Biochemist: The target is Prp, a ribosomal processing cysteine protease from Thermovirga, or possibly one domain of it. Its sequence is: MTNVRIYREGRKIKAIEVEGHSGYDEYGKDIVCSALSTVVQMVELGIREVLKCSGYDVKQDKERGFMGIYLLDSEDCEKAQILLETAAKSLKAIENGYGDYVKVWEVAHND

The starting nanobody, numbered sequentially rather than by an antibody scheme, is: EVQLVESGGGLVQPGGSLRLSCAASGRTSSINSKGWYRQAPGKGRELVAGIRVIINIKGYADSVKGRFTISRDNAKNTLYLQMNSLRPEDTAVYYCAFDDIAISPSGAEEADYWGQGTLVTVSS

The two are predicted to dock like this:
Amino acid sequence: MTNVRIYREGRKIKAIEVEGHSGYDEYGKDIVCSALSTVVQMVELGIREVLKCSGYDVKQDKERGFMGIYLLDSEDCEKAQILLETAAKSLKAIENGYGDYVKVWEVAHND
Amino acid sequence: EVQLVESGGGLVQPGGSLRLSCAASGRTSSINSKGWYRQAPGKGRELVAGIRVIINIKGYADSVKGRFTISRDNAKNTLYLQMNSLRPEDTAVYYCAFDDIAISPSGAEEADYWGQGTLVTVSS
Repeated sequence: MTNVRIYREGRKIKAIEVEGHSGYDEYGKDIVCSALSTVVQMVELGIREVLKCSGYDVKQDKERGFMGIYLLDSEDCEKAQILLETAAKSLKAIENGYGDYVKVWEVAHND
Repeated sequence: EVQLVESGGGLVQPGGSLRLSCAASGRTSSINSKGWYRQAPGKGRELVAGIRVIINIKGYADSVKGRFTISRDNAKNTLYLQMNSLRPEDTAVYYCAFDDIAISPSGAEEADYWGQGTLVTVSS
């Protein structure tokens, strides 16, 4: 089971994390994990290369199948929300298609 | 290289309150997740509350939401769990856990560092 966690502060997304193995099968696991990783990597690329914001960080651990992207406590890159909301919707769409292998968790908290 | 020591457990009546402390020593600059787990007798260990340090966002298990509050004091390198409106089903050994990357319900028992635990008993 691959777990996707979407962290919000108010209405703004602060982080997206992808962790674990899908359990689809060894080949299918690679396909599902690759799709999820591509969505997160596209967000990082957009923040870094298109928006040219530096107020973010990425954490990875291949052993745990983990990738996370984090907006640091800064308001300088507001347009990153377009990328993050698009990614959240894409990840939920993958969950709808692969719900036995992917679970999306909304860590939504009004502080 | 990180040592965690819990304190503050004890016996309390239903509806009562306790505050747990987790004193950390050693090098904690790389820690991205801090949290509290609990394990009732004969049950698996479950995540109760956690902080994702890099974004300072807190999360709670549904069973404790609104009753428990996780907090930290960076100057004292200490993590806290304020437990209010305690119920008999909150009886468990409570563990402090730190991790370089992530602590989550799906990643229970995968934290890098664990304390020894402190017993909380809620009984009339």

Where does it sit?

Structural biologist: Mostly on strands bearing the target's R5, Y7, K14, E17, E19, F66 and Y70, beside the helical R64. Every structure and binding effect here is computed, not measured. Mutated positions are the binder's, and their contact partners are the target's unless I say otherwise.

Biochemist: What happens with R to N at position 52 and D to N at position 112?

Structural biologist: R52, in CDR2, contacts Y7 and forms a salt bridge with E17, but lies near the positive R5. D112, in CDR3, has no stable partner. The variant comes out ahead in the prediction and becomes the working design. N52 keeps Y7 and hydrogen-bonds to E17. Relief of repulsion from R5 may help, though neither mutation is tested alone.

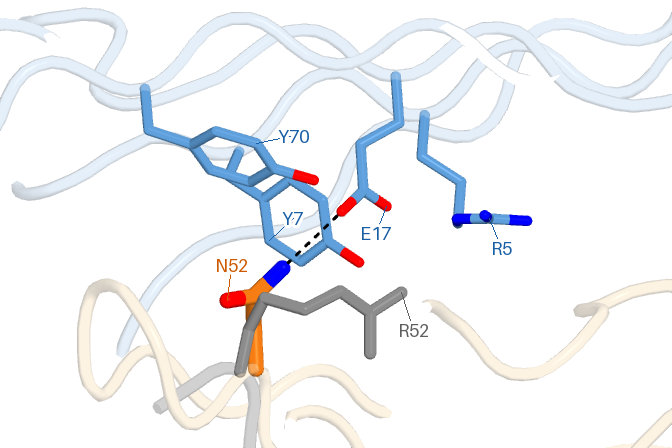
R to N at position 52 near R5, Y7, E17 and Y70, with the old side chain gray, the new orange and target residues blue. Throughout, dashed lines are the polar contacts of just the one model drawn; the text counts only contacts that most of the models share.

Biochemist: And K to N at position 58, P to E at position 105, E to W at position 110 and A to V at position 111?

Structural biologist: K58 grazes V107 to H109, P105 rests on R5 and W105, E110 sits near the like-charged E19, and A111 has no lasting contact. The set is predicted to boost binding and is kept. N58 meets the target's N110, E105 retains W105, W110 lies against E63 and R64, and V111 stays free. Trading repulsion for aromatic packing could contribute, but the credit can't be divided.

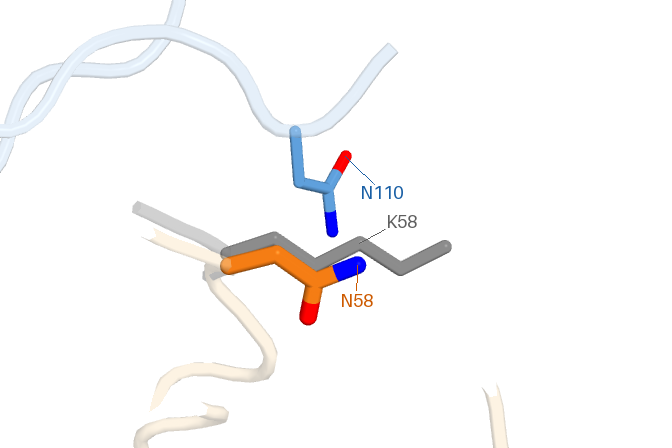
K to N at position 58, beside the target's N110.

Biochemist: What about D to N at position 99?

Structural biologist: D99, in CDR3, makes a salt bridge with R64. The variant falls far behind the working design in the prediction. N99 hardly reaches R64. The amide is about the same size, so the missing negative charge is the likely cause.

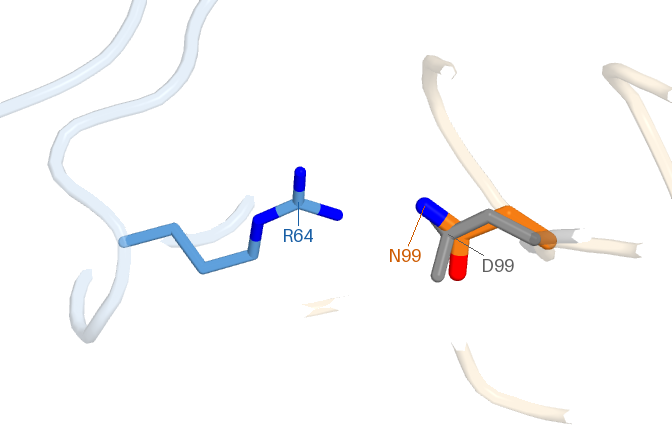
D to N at position 99, with R64.

Biochemist: I to V at position 57?

Structural biologist: I57, in CDR2, lies against Y7 and K14. This is predicted to diminish binding. Valine keeps Y7 and picks up H109 but loses K14, suggesting that isoleucine's extra carbon helps fill this spot.

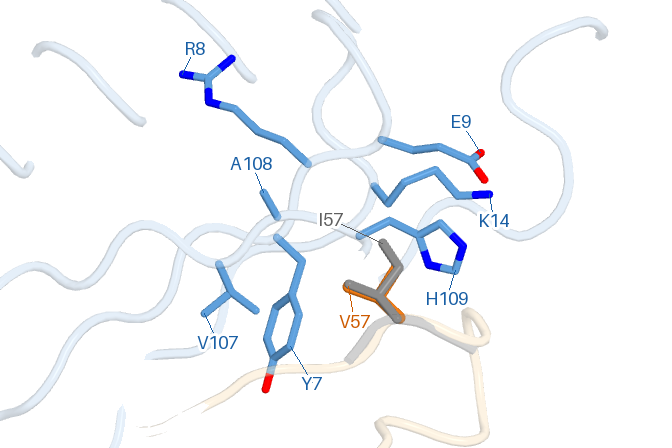
I to V at position 57, among Y7, K14 and H109.

Biochemist: Suppose we pair I to Y at position 55 with S to I at position 104?

Structural biologist: I55 nestles among Y7, K14 and Y70, while S104 hydrogen-bonds to R5 and E19. The pair is predicted to be strongly deleterious, and no reliable binding arrangement emerges. Tyrosine may be too bulky, and isoleucine's side chain cannot hydrogen-bond; either could be responsible.

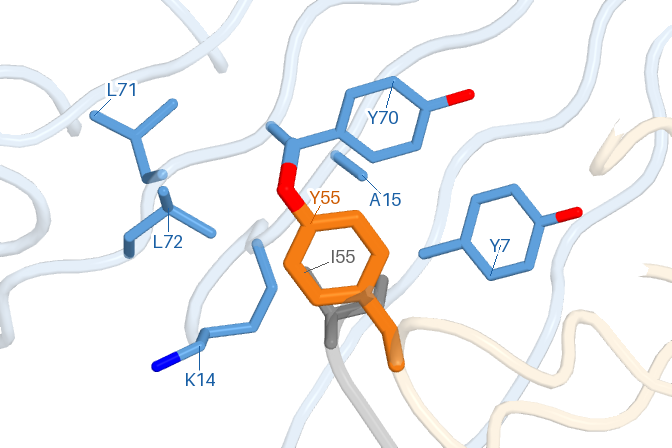
I to Y at position 55, near Y7, K14 and Y70.

Biochemist: How does I to L at position 103 fare?

Structural biologist: I103, in CDR3, has no persistent contact. The mutation is predicted to be beneficial and joins the working design. L103 only brushes R5 and E19, but the binder's E105 gains a salt bridge with R5 while nearing E19, and its S104 lets go of R5. The benefit may come indirectly, from the loop settling differently.

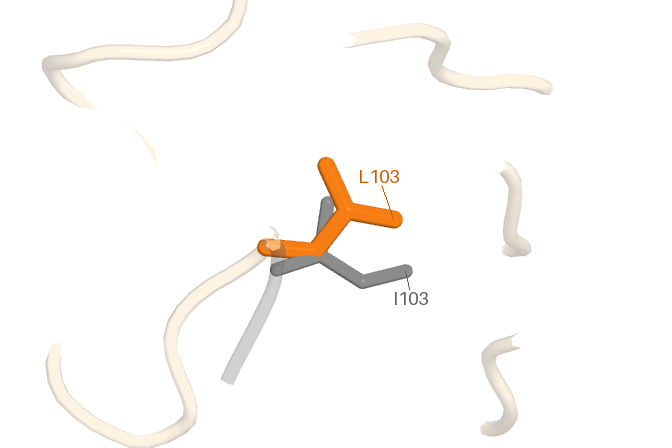
I to L at position 103, with no target residue close enough to draw.

Biochemist: Take N to D at position 32 with I to L at position 54.

Structural biologist: N32, in CDR1, skims K59, and I54 sits against K59 and Y70. The combination is predicted to be neutral and isn't adopted. D32 forms a salt bridge with K59, and the binder's D100 adds a backbone hydrogen bond there, but L54 keeps only Y70. Gains and losses may cancel.

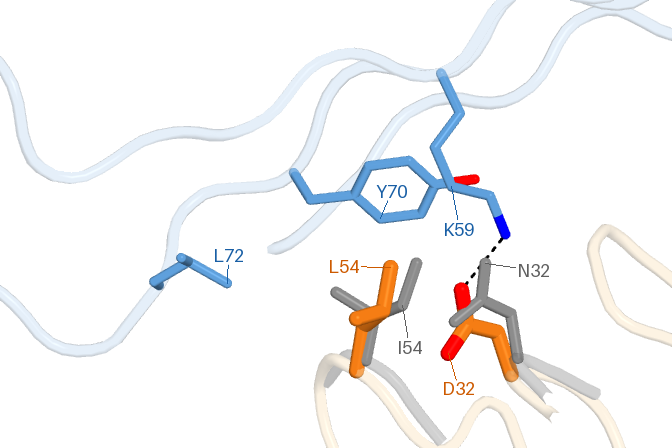
I to L at position 54 and N to D at position 32, near K59, Y70 and L72.

Biochemist: What of I to L at position 55, G to Y at position 59, D to I at position 99 and L to F at position 103?

Structural biologist: I55 contacts Y7, K14 and Y70, G59 grazes V107, D99 pairs with R64, and L103 brushes R5 and E19. This variant comes out far behind in the prediction, with no dependable placement on the target. Losing the charge at 99 might suffice, as earlier, so the other mutations can't be judged.

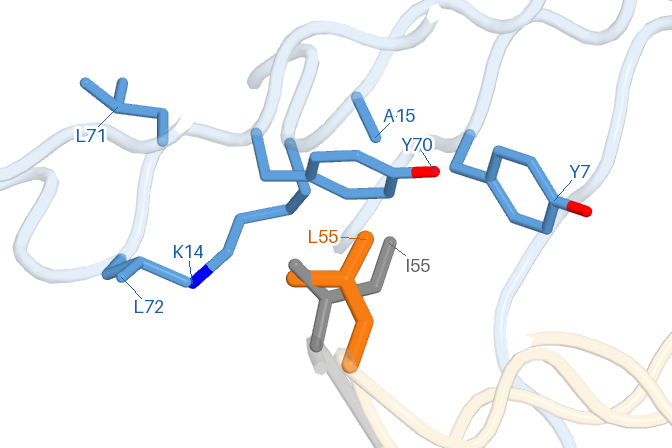
I to L at position 55, beside Y7, K14 and Y70.

Biochemist: And N to R at position 32 plus N to D at position 52?

Structural biologist: N32 lightly touches K59; N52 contacts Y7 and hydrogen-bonds to E17. Together the mutations are predicted to diminish binding sharply, leaving the docking uncertain. Both plausibly bring like charges together, R32 with K59 and D52 with E17.

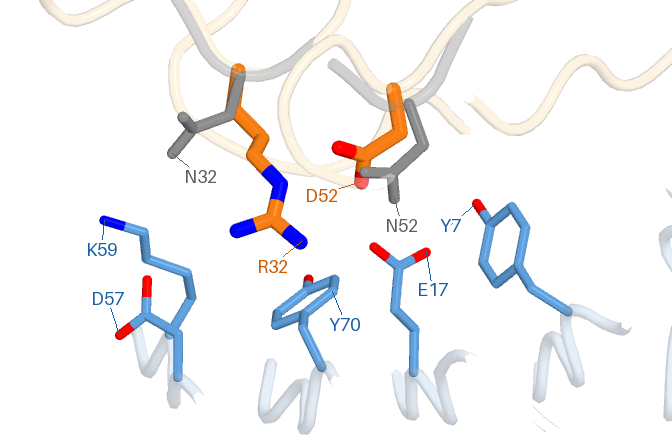
N to D at position 52 and N to R at position 32, overlaid on the earlier design's pose near Y7, E17 and K59.

Biochemist: How about N to E at position 32 with I to Q at position 101?

Structural biologist: N32 is at the fringe of K59, while I101, in CDR3, lies against D61, R64 and F66. The pair is predicted to be highly deleterious and yields no trustworthy complex. An acid at 32 appeared in a neutral variant, so I suspect the polar glutamine beside F66, though it isn't isolated.

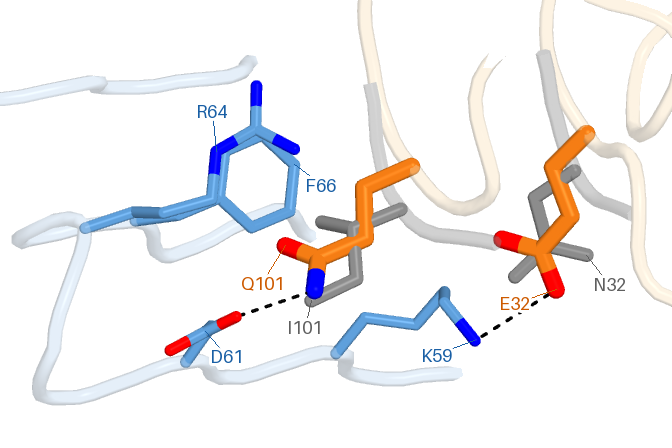
I to Q at position 101 and N to E at position 32, near K59, D61, R64 and F66.

Biochemist: What does G to H at position 107 do?

Structural biologist: G107, in CDR3, holds no regular contact. Histidine comes out ahead in the prediction and is carried forward. It settles against H21, and the binder's W110 trades E63 for E19. The ring probably extends the interface onto a loop that glycine couldn't reach.

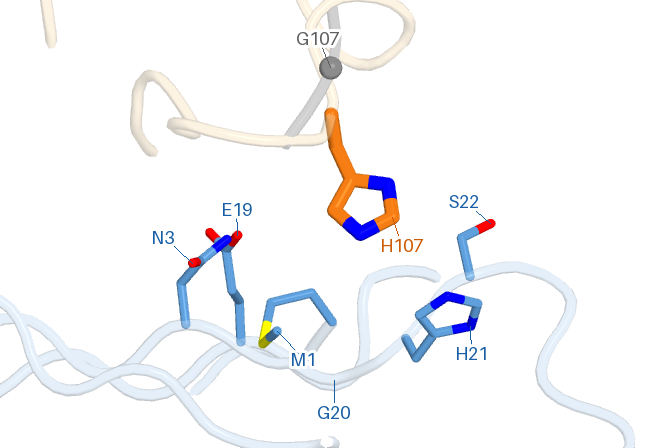
G to H at position 107, near E19, G20, H21 and S22.

Biochemist: And S to D at position 104?

Structural biologist: S104 hydrogen-bonds to E19. The prediction puts this variant behind the working design. D104 gains a hydrogen bond to N3 and a salt bridge with R5, but sets its charge beside E19, and the binder's W110 loses a backbone hydrogen bond to R64. Those costs apparently outweigh the new bonds.

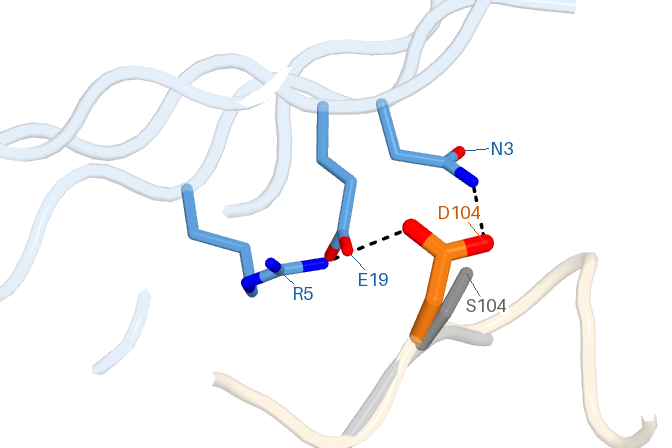
S to D at position 104, with N3, R5 and E19.

Biochemist: Consider N to L at position 32 and S to A at position 106.

Structural biologist: N32 just reaches K59, and S106 hydrogen-bonds to N3. The variant is predicted to diminish binding greatly. L32 leans on K59, but A106 scarcely meets N3, and the binder's E105 slips off W105. The serine hydroxyl may anchor CDR3, although leucine could share the blame.

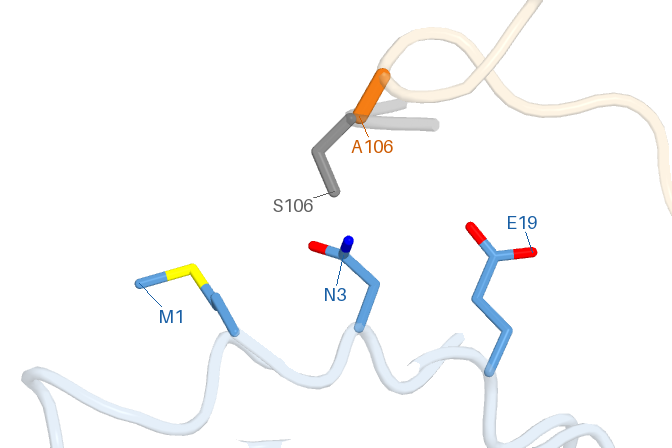
S to A at position 106, near M1, N3 and E19.

Biochemist: G to S at position 59?

Structural biologist: G59, in CDR2, makes glancing contact with V107. Serine is predicted to be neutral, so glycine stays. S59 does rest on V107, but that small contact seems to add little.

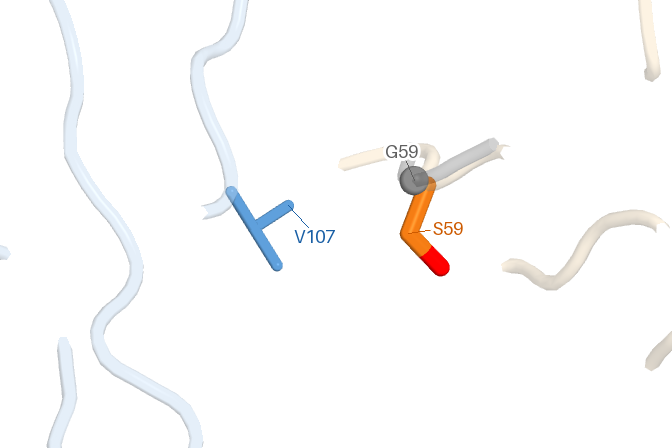
G to S at position 59, beside V107.

Biochemist: What about D to R at position 99?

Structural biologist: D99 is paired with R64. The reversal is predicted to be severely deleterious. R99 finds a salt bridge with E19 but lies near the positive R64, which pairs with the binder's D100 instead. The binder's I101 loses D61, and its A102 loses F66 and a backbone hydrogen bond to R64. The aspartate probably holds this stretch in register.

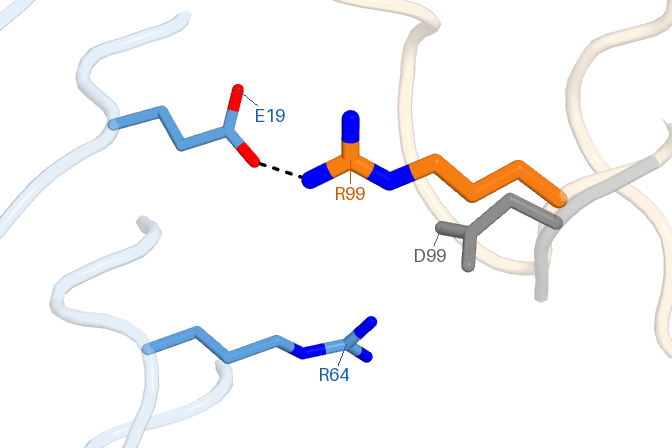
D to R at position 99, with E19 and R64.

Biochemist: And I to L at position 101?

Structural biologist: I101 contacts D61, R64 and F66. The variant comes out level in the prediction and isn't kept. Leucine retains those partners, though the binder's A102 loses its backbone bond to R64. Either aliphatic shape seems to fit.

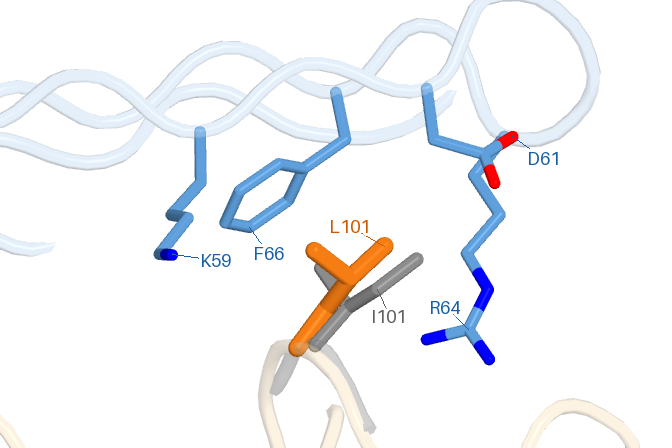
I to L at position 101, among D61, R64 and F66.

Biochemist: How does H to W at position 107 fare?

Structural biologist: H107 rests against H21. Tryptophan lands far behind in the prediction. It contacts G20 instead, perhaps because its larger ring cannot fit where histidine does.

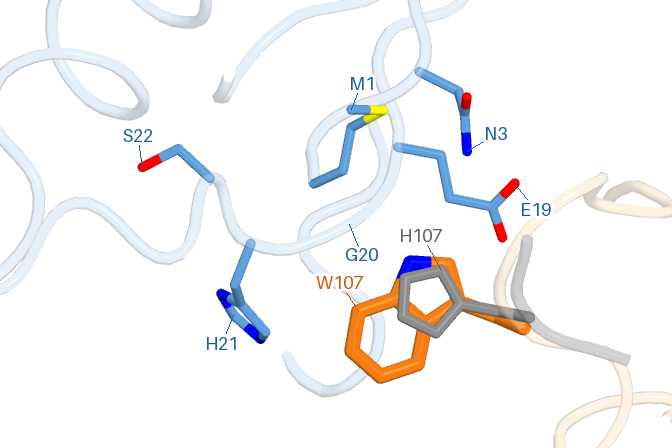
H to W at position 107, near G20, H21 and S22.

Biochemist: Which design is best overall?

Structural biologist: The working design with N52, N58, L103, E105, H107, W110, V111 and N112. It comes out far ahead of the start in the prediction, with a confidently modelled interface: EVQLVESGGGLVQPGGSLRLSCAASGRTSSINSKGWYRQAPGKGRELVAGINVIININGYADSVKGRFTISRDNAKNTLYLQMNSLRPEDTAVYYCAFDDIALSESHAEWVNYWGQGTLVTVSS

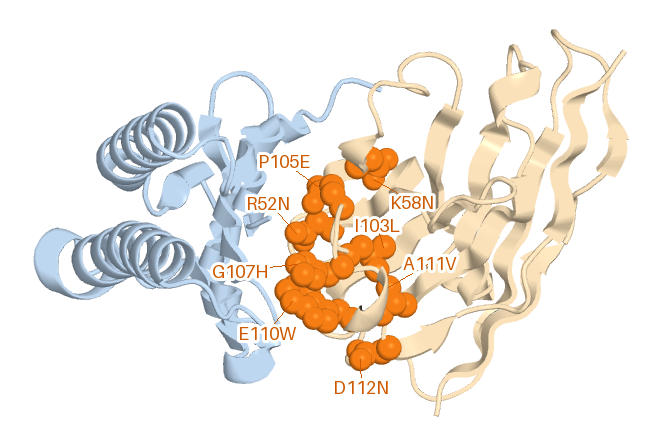
The final complex, with the target pale blue, the binder pale orange and side chains that differ from the start as orange spheres.

Biochemist: So what does this target want?

Structural biologist: In CDR3, the predictions favor aspartate at 99 for R64, isoleucine or leucine at 101 against F66, leucine at 103 and histidine at 107 against H21. They also favor serines at 104 and 106 for E19 and N3, though the evidence for 106 comes from a paired mutation. E105 by R5 and W110 by R64 belong to the favored design without being tested singly.

In CDR2, they favor isoleucines at 54, 55 and 57 across Y7, K14 and Y70, most clearly at 57, and probably an uncharged hydrogen-bonding residue at 52 for E17. They argue against removing or reversing the charge at 99, shortening 57, tryptophan at 107 and an acid at 104. With opposite charges so close together on this surface, a new salt bridge can easily bring repulsion with it.